# Designing a minibinder for a Rhodobacterales NUDIX domain protein

Target sequence: MEFSGAKLALFIGDDLLVVQRDDKAEIPYPGHWDLMGGGREGEEKPEDCALREAWEEVGLKIPEGDICWSRSYSRPRGLVWFFVTRQPPELVKQIKLGDEGQCWSLMAPEDYCGHELAVPHLAQRLQDYLDEAGTA

Starting binder sequence: SFEGMSPEELRAEAERLQRMLDGIADKFDADGVDYTEQRLTEFLAKLESSPEDVDPEELENLRSMVEFYSLRASGLSKAAARAIVRERRRQ

Here is the predicted structure of the unmutated complex.
Amino acid sequence: MEFSGAKLALFIGDDLLVVQRDDKAEIPYPGHWDLMGGGREGEEKPEDCALREAWEEVGLKIPEGDICWSRSYSRPRGLVWFFVTRQPPELVKQIKLGDEGQCWSLMAPEDYCGHELAVPHLAQRLQDYLDEAGTA
Amino acid sequence: SFEGMSPEELRAEAERLQRMLDGIADKFDADGVDYTEQRLTEFLAKLESSPEDVDPEELENLRSMVEFYSLRASGLSKAAARAIVRERRRQ
Repeated sequence: MEFSGAKLALFIGDDLLVVQRDDKAEIPYPGHWDLMGGGREGEEKPEDCALREAWEEVGLKIPEGDICWSRSYSRPRGLVWFFVTRQPPELVKQIKLGDEGQCWSLMAPEDYCGHELAVPHLAQRLQDYLDEAGTA
Repeated sequence: SFEGMSPEELRAEAERLQRMLDGIADKFDADGVDYTEQRLTEFLAKLESSPEDVDPEELENLRSMVEFYSLRASGLSKAAARAIVRERRRQ
């Protein structure tokens, strides 16, 4: 089954980098806090999809070798991938918000998982990571 | 604009948008496609149960979402697709 998109939970230090979606009625998930990621373009592999989106959205070039956790999830029309990377706190200085999204923030991961404006399935997938990492 | 349309006309347009989105989703699958599909389903359910409470502006918003994903599926960037939809919305 081919993949259709990828998301990246990008930790800067202990906190999760999130981007707020435009709060307009014609935008899906208006005003929600989103993670880096998006739909597959061309023939890229899942890791490249997530990392390309991070570059486009927040101006960060993350090495593939810094991905520390991955999981695919089945959807009716294909697979989606969820990746995690942990980066040093100094990376915050390099954030450059792209043309999409209103703003960015650093959010404690447990706050994202319980946030009323988190994208619900992303909050659930982040919790999967936290549950697994907590047992390791 | 969907102002002044009958419930039957709103239903027909919402069902047309559902068919468009289904075709798009076969080629381009994103969280926003799922959101839009759910919202169209809810809109149609509301038309069946409480047509007086239906807001035609909501259907305009749903059409904008479908148009955006149609453009994305055809290969346009997020920025280009958004700009086209915003211009069509303003006319």

All structures and binding outcomes here are computed predictions, not laboratory measurements.

## Binder loops and contacts near target Arg75

Problem: What does changing binder aspartate 55 to serine do?

Solution: The variant is predicted to bind far worse than the starting design, which remains the incumbent. Asp55 lies in a loop without lasting target contact, yet with serine no reliable binding position emerges. The contacts do not explain this.

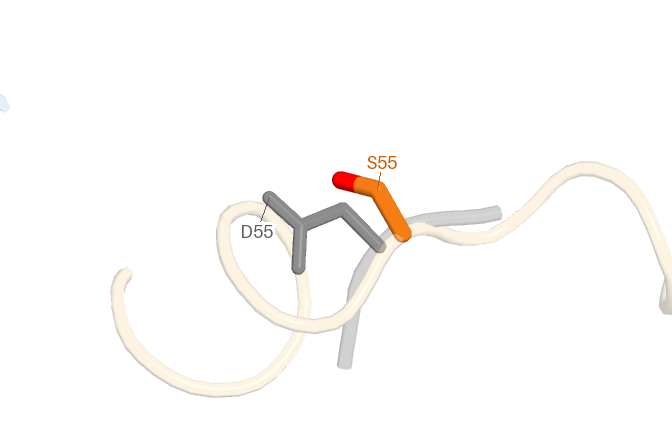
Aspartate 55 to serine, with no target residue close enough to draw; close-ups show old side chains gray, new ones orange and target residues blue. Only one of the repeated predictions is pictured each time, with dashes for its possible hydrogen bonds; the discussion ignores those that don't recur across predictions.

Problem: What about binder alanine 25 to valine, aspartate 29 to glutamate and arginine 86 to methionine?

Solution: Much weaker binding is predicted, so the incumbent stays. Loop residues Ala25 and Asp29 rest on target Arg77 and pair with target Arg75, respectively, while Arg86 in helix 4 pairs with target Asp22. The variant cannot be placed reliably, and no single change can be blamed.

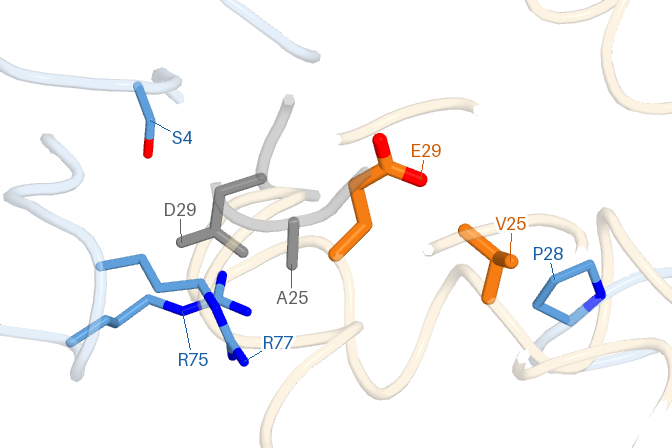
Aspartate 29 to glutamate and alanine 25 to valine, overlaid on the earlier pose by target Arg75 and Arg77.

Problem: How do binder aspartate 31 to glutamate, proline 51 to serine and methionine 65 to leucine fare?

Solution: This is expected to be a weaker binder and is dropped. In helix 2, Glu31 keeps a hydrogen bond to target His121 but shifts its salt bridge from target Arg75 to Arg125. In helix 3, Leu65 adds target Ile27 to its packing on Glu26 and Pro28. Position 51 stays out of contact, and the cause is unclear.

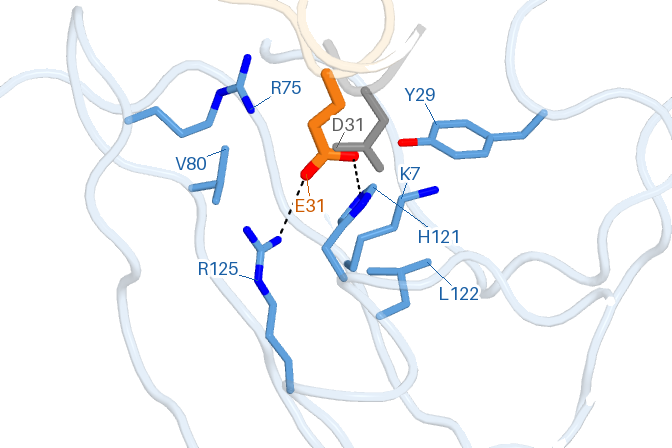
Aspartate 31 to glutamate among target Arg75, His121 and Arg125.

## Binder helix 2 and its surroundings

Problem: What follows from binder aspartate 26 to glutamate, glutamine 38 to arginine and glutamate 60 to arginine?

Solution: The design is predicted to bind better and becomes the incumbent. Position 26 only grazes target Arg77 before and after, and the others make no lasting contact. The benefit may be indirect: binder Phe28, Asp31 and Arg89 now pack on target Gly39, Tyr29 and Glu26, respectively.

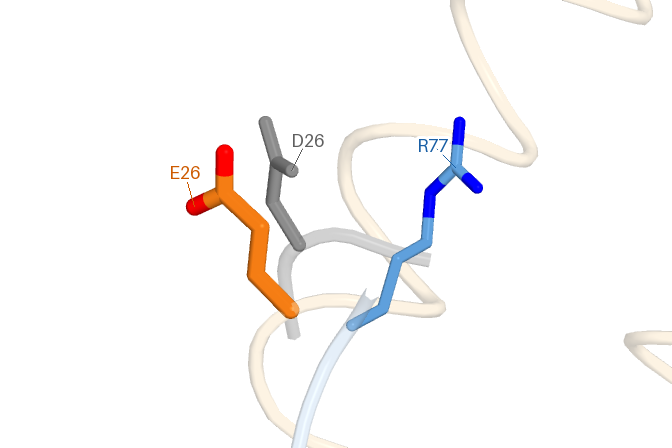
Aspartate 26 to glutamate beside target Arg77.

Problem: What happens with binder glycine 32 to alanine?

Solution: Tighter binding is predicted, and Ala32 is carried forward. Like glycine, it merely brushes target Pro28, but alanine favors helices and may steady helix 2. Binder Ala30 gains contacts with target Ser4 and Arg75, and binder Asp31 exchanges target Lys7 and Tyr29 for Val80. Binder Asp29 loses its salt bridge to target Arg75.

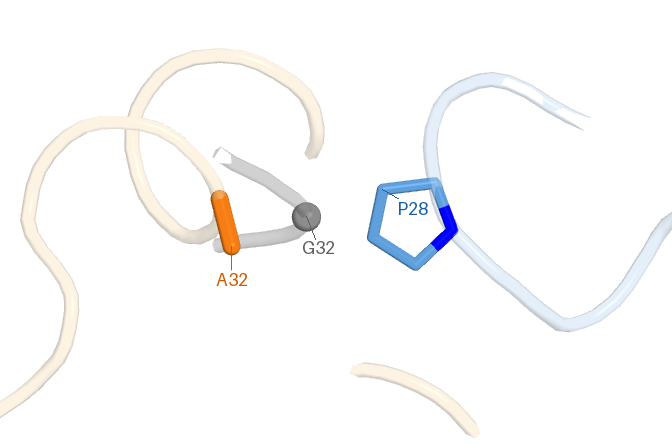
Glycine 32 to alanine near target Pro28.

Problem: What about binder alanine 30 to glutamine, tyrosine 69 to glutamine and arginine 89 to lysine?

Solution: The variant is expected to be a much weaker binder and is set aside. Gln30 hydrogen-bonds to the target Arg77 backbone but loses the backbone bond to target Ser4. Position 69 leaves target Pro28, and Lys89 pairs with target Glu26. Binder Asp31 loses target Val80 and Arg125, suggesting that helix 2 sits less well.

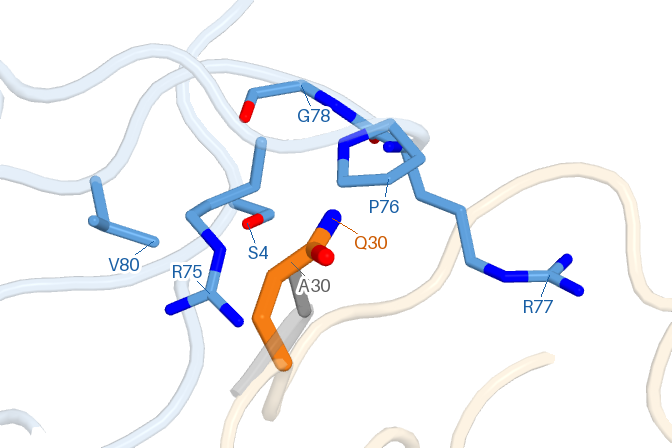
Alanine 30 to glutamine among target Ser4, Arg75, Arg77 and Val80.

Problem: How do binder methionine 20 to isoleucine and threonine 36 to valine fare?

Solution: The pair is predicted to bind far more weakly, leaving the incumbent in place. Position 20 in helix 1 makes no lasting contact, and position 36 only skims target Pro28 either way. The contacts offer no explanation.

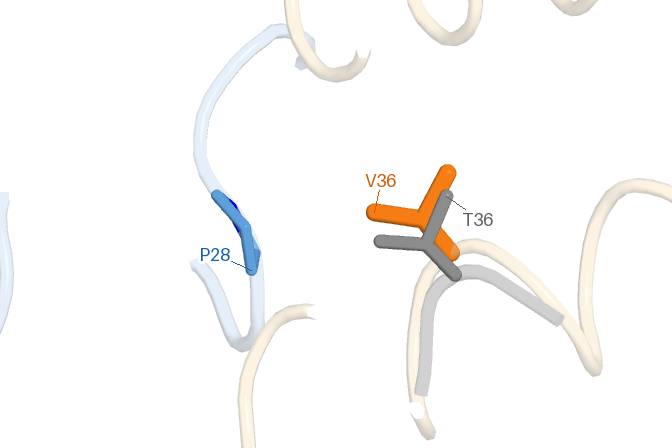
Threonine 36 to valine near target Pro28.

## Charged contacts and the target loop around Pro28

Problem: What follows from binder glutamate 37 to leucine, lysine 78 to glutamate and arginine 82 to tryptophan?

Solution: Predicted binding is far worse, and the incumbent holds. Salt bridges from Glu37 to target Arg77 and from Lys78 to target Glu53 vanish. The binder adopts another pose, with Trp82 on target Leu97 and Gly98. Lost charge pairing plausibly contributes.

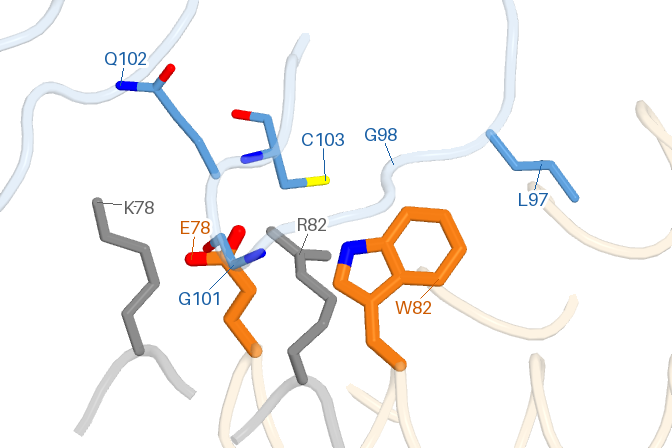
Lysine 78 to glutamate and arginine 82 to tryptophan near target Leu97, Gly98 and Gln102, with the old binder overlaid on the new pose.

Problem: What does binder methionine 65 to glutamine do?

Solution: It is predicted to bind much worse and is discarded. Gln65 still lies against target Glu26, Ile27 and Pro28, adding a hydrogen bond to the target Ala25 backbone. That bond probably cannot repay the cost of putting a polar amide against isoleucine and proline.

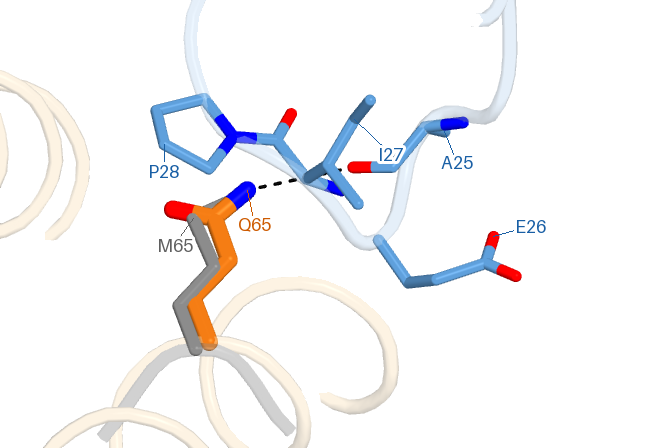
Methionine 65 to glutamine against target Ala25, Glu26, Ile27 and Pro28.

Problem: What about binder aspartate 31 to lysine and valine 33 to glycine?

Solution: A far weaker binder is expected, so neither change is kept. Asp31 pairs with target Arg75 and Arg125, which would likely repel lysine. In a different pose, Lys31 finds target Asp99 instead, while Gly33 loses valine's packing on target Arg77.

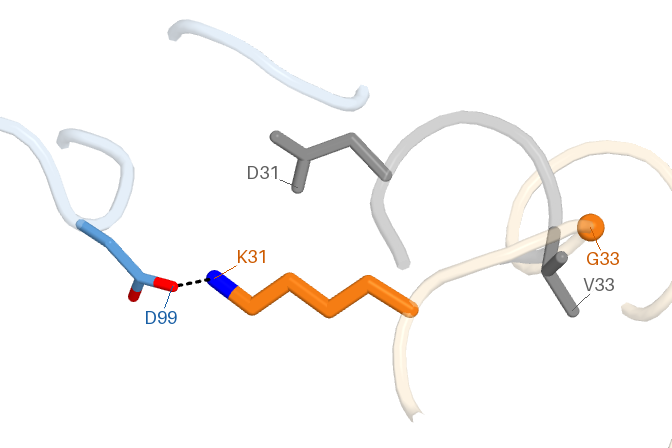
Aspartate 31 to lysine and valine 33 to glycine with target Asp99, the old binder overlaid on the new pose.

Problem: How does binder aspartate 22 to glycine fare alongside methionine 65 to glutamine?

Solution: The combination is predicted to bind far more weakly and is dropped. Gly22 gives up helix 1's salt bridge to target Arg77, while Gln65 hydrogen-bonds to the backbone of target Ala25 and Ile27. Gln65 alone is already costly, so glycine's share is unknown.

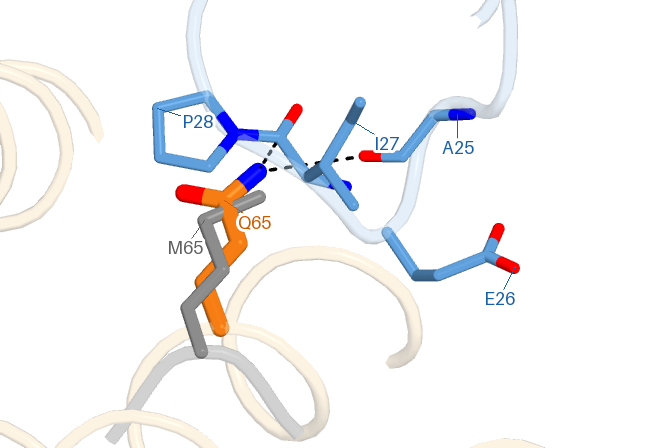
Methionine 65 to glutamine beside target Ala25, Ile27 and Pro28.

Problem: What happens with binder lysine 78 to asparagine and arginine 89 to histidine?

Solution: Predicted binding is weaker, and the incumbent stays. His89 still rests on target Glu26, but short, neutral Asn78 loses the salt bridge to target Glu53 and only grazes Glu100. This acidic patch probably prefers a long, positive side chain.

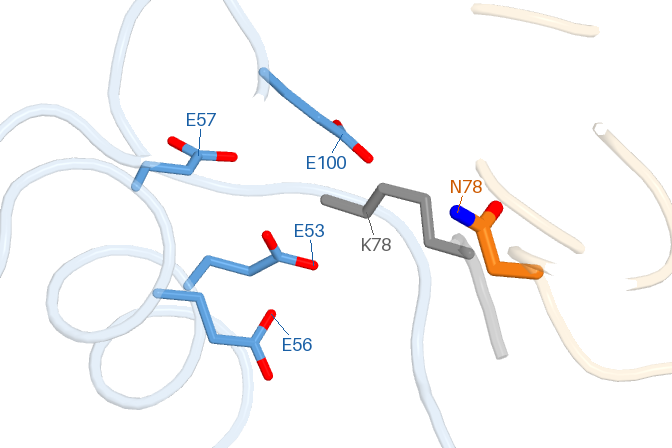
Lysine 78 to asparagine facing target Glu53, Glu56, Glu57 and Glu100.

Problem: What does binder aspartate 31 to histidine do?

Solution: The variant is expected to be a much weaker binder and is not kept. His31 hydrogen-bonds to target His121 and Arg125, but the salt bridges to target Arg75 and Arg125 disappear. Binder Ala30 also loses target Ser4 and Arg75. A small, negative residue seems to suit this basic site best.

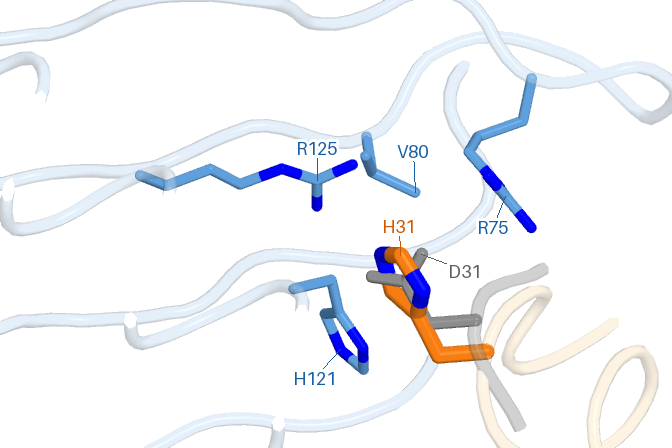
Aspartate 31 to histidine among target Arg75, Val80, His121 and Arg125.

## Around target Ser4, Gly39 and Arg77

Problem: What follows from binder phenylalanine 28 to tyrosine and aspartate 34 to glutamate?

Solution: The design is predicted to bind more tightly and becomes the incumbent. Phe28 only brushes target Ser4, whereas Tyr28 packs on target Gly39. The longer Glu34 keeps the salt bridge to target Arg75, packs on Pro76 and Arg77, and hydrogen-bonds to the Arg77 backbone. Either change may help, although binder Asp31 loses its salt bridge to target Arg75.

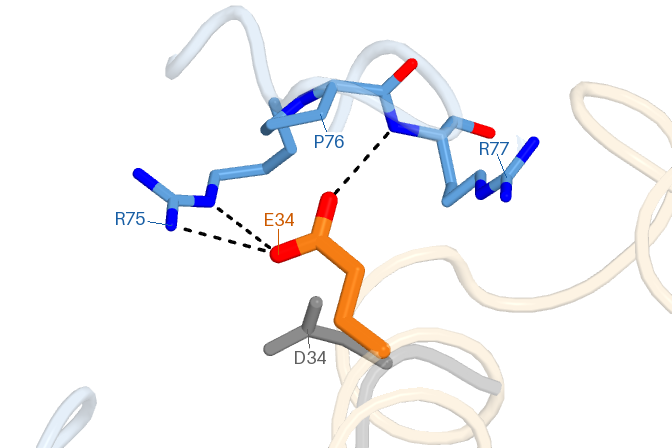
Aspartate 34 to glutamate along target Arg75, Pro76 and Arg77.

Problem: What about binder aspartate 22 to serine and alanine 30 to glutamate?

Solution: Far worse binding is predicted, so the incumbent stands. Ser22 loses the salt bridge to target Arg77. Glu30 touches target Arg75 and Arg77 without forming salt bridges, and backbone bonds from binder positions 29 and 30 to target Ser4 disappear. Glutamate may be too bulky here.

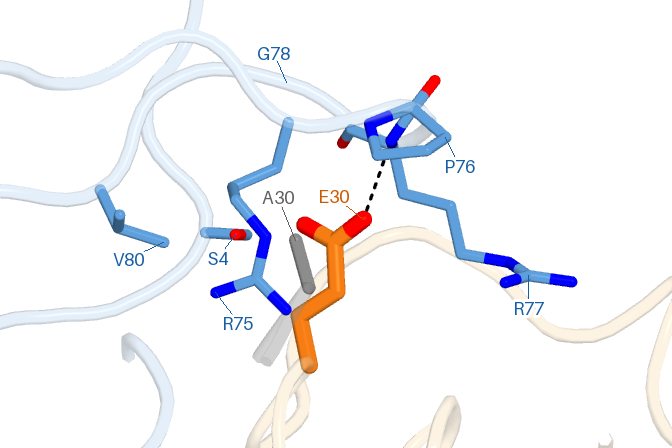
Alanine 30 to glutamate among target Ser4, Arg75, Arg77 and Gly78.

Problem: How do binder aspartate 29 to glutamine, alanine 30 to threonine and arginine 72 to histidine fare?

Solution: This variant is predicted to bind much more weakly and is set aside. Gln29 still bonds to target Ser4 but leaves Gly39. Thr30 loses alanine's bond to target Ser4 and its close packing, and His72 loses the salt bridge to target Glu41. Any of these losses could matter.

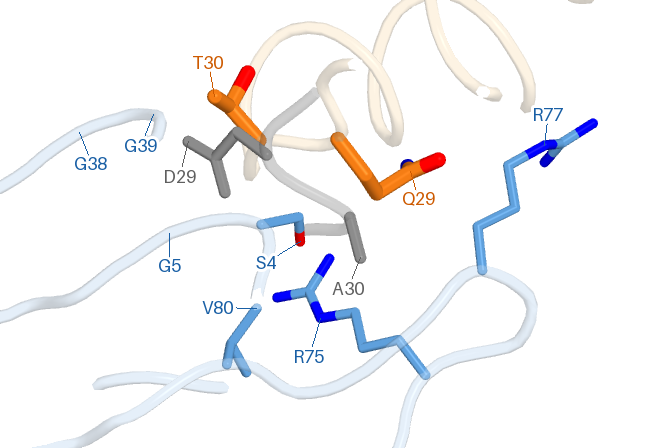
Aspartate 29 to glutamine and alanine 30 to threonine near target Ser4, Gly39 and Arg75.

## The whole interface

The best design carries Glu26, Tyr28, Ala32, Glu34, Arg38 and Arg60, and is predicted to bind far better than the starting design.

Final sequence: SFEGMSPEELRAEAERLQRMLDGIAEKYDADAVEYTERRLTEFLAKLESSPEDVDPEELRNLRSMVEFYSLRASGLSKAAARAIVRERRRQ

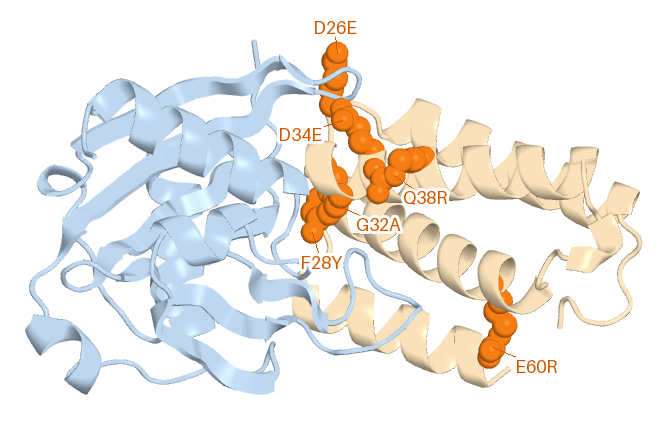
The final complex, with the target pale blue, the binder pale orange and side chains that differ from the start as orange spheres.

The predictions favor acidic binder residues facing the target's arginines: Asp22 and Glu37 at Arg77, Glu34 at Arg75, and Asp31 at Arg125 and His121. Across from the target's glutamates they favor long, basic side chains: Arg72 at Glu41, Lys78 at Glu53 and Glu56, and Arg82 at Glu100. Many of these are supported only by combined changes or modelled contacts.

Binder Met65 and Tyr35 supply nonpolar packing around target Pro28, and binder Tyr28 covers target Gly39. Small alanines are favored at binder positions 30 and 32, with Ala30 fitting between target Ser4, Arg75 and Arg77. The predictions argue against larger residues at binder position 30, glutamine at 65, and removing or reversing the charge at 31 or 78. Even binder Asp55, away from the interface, is best retained.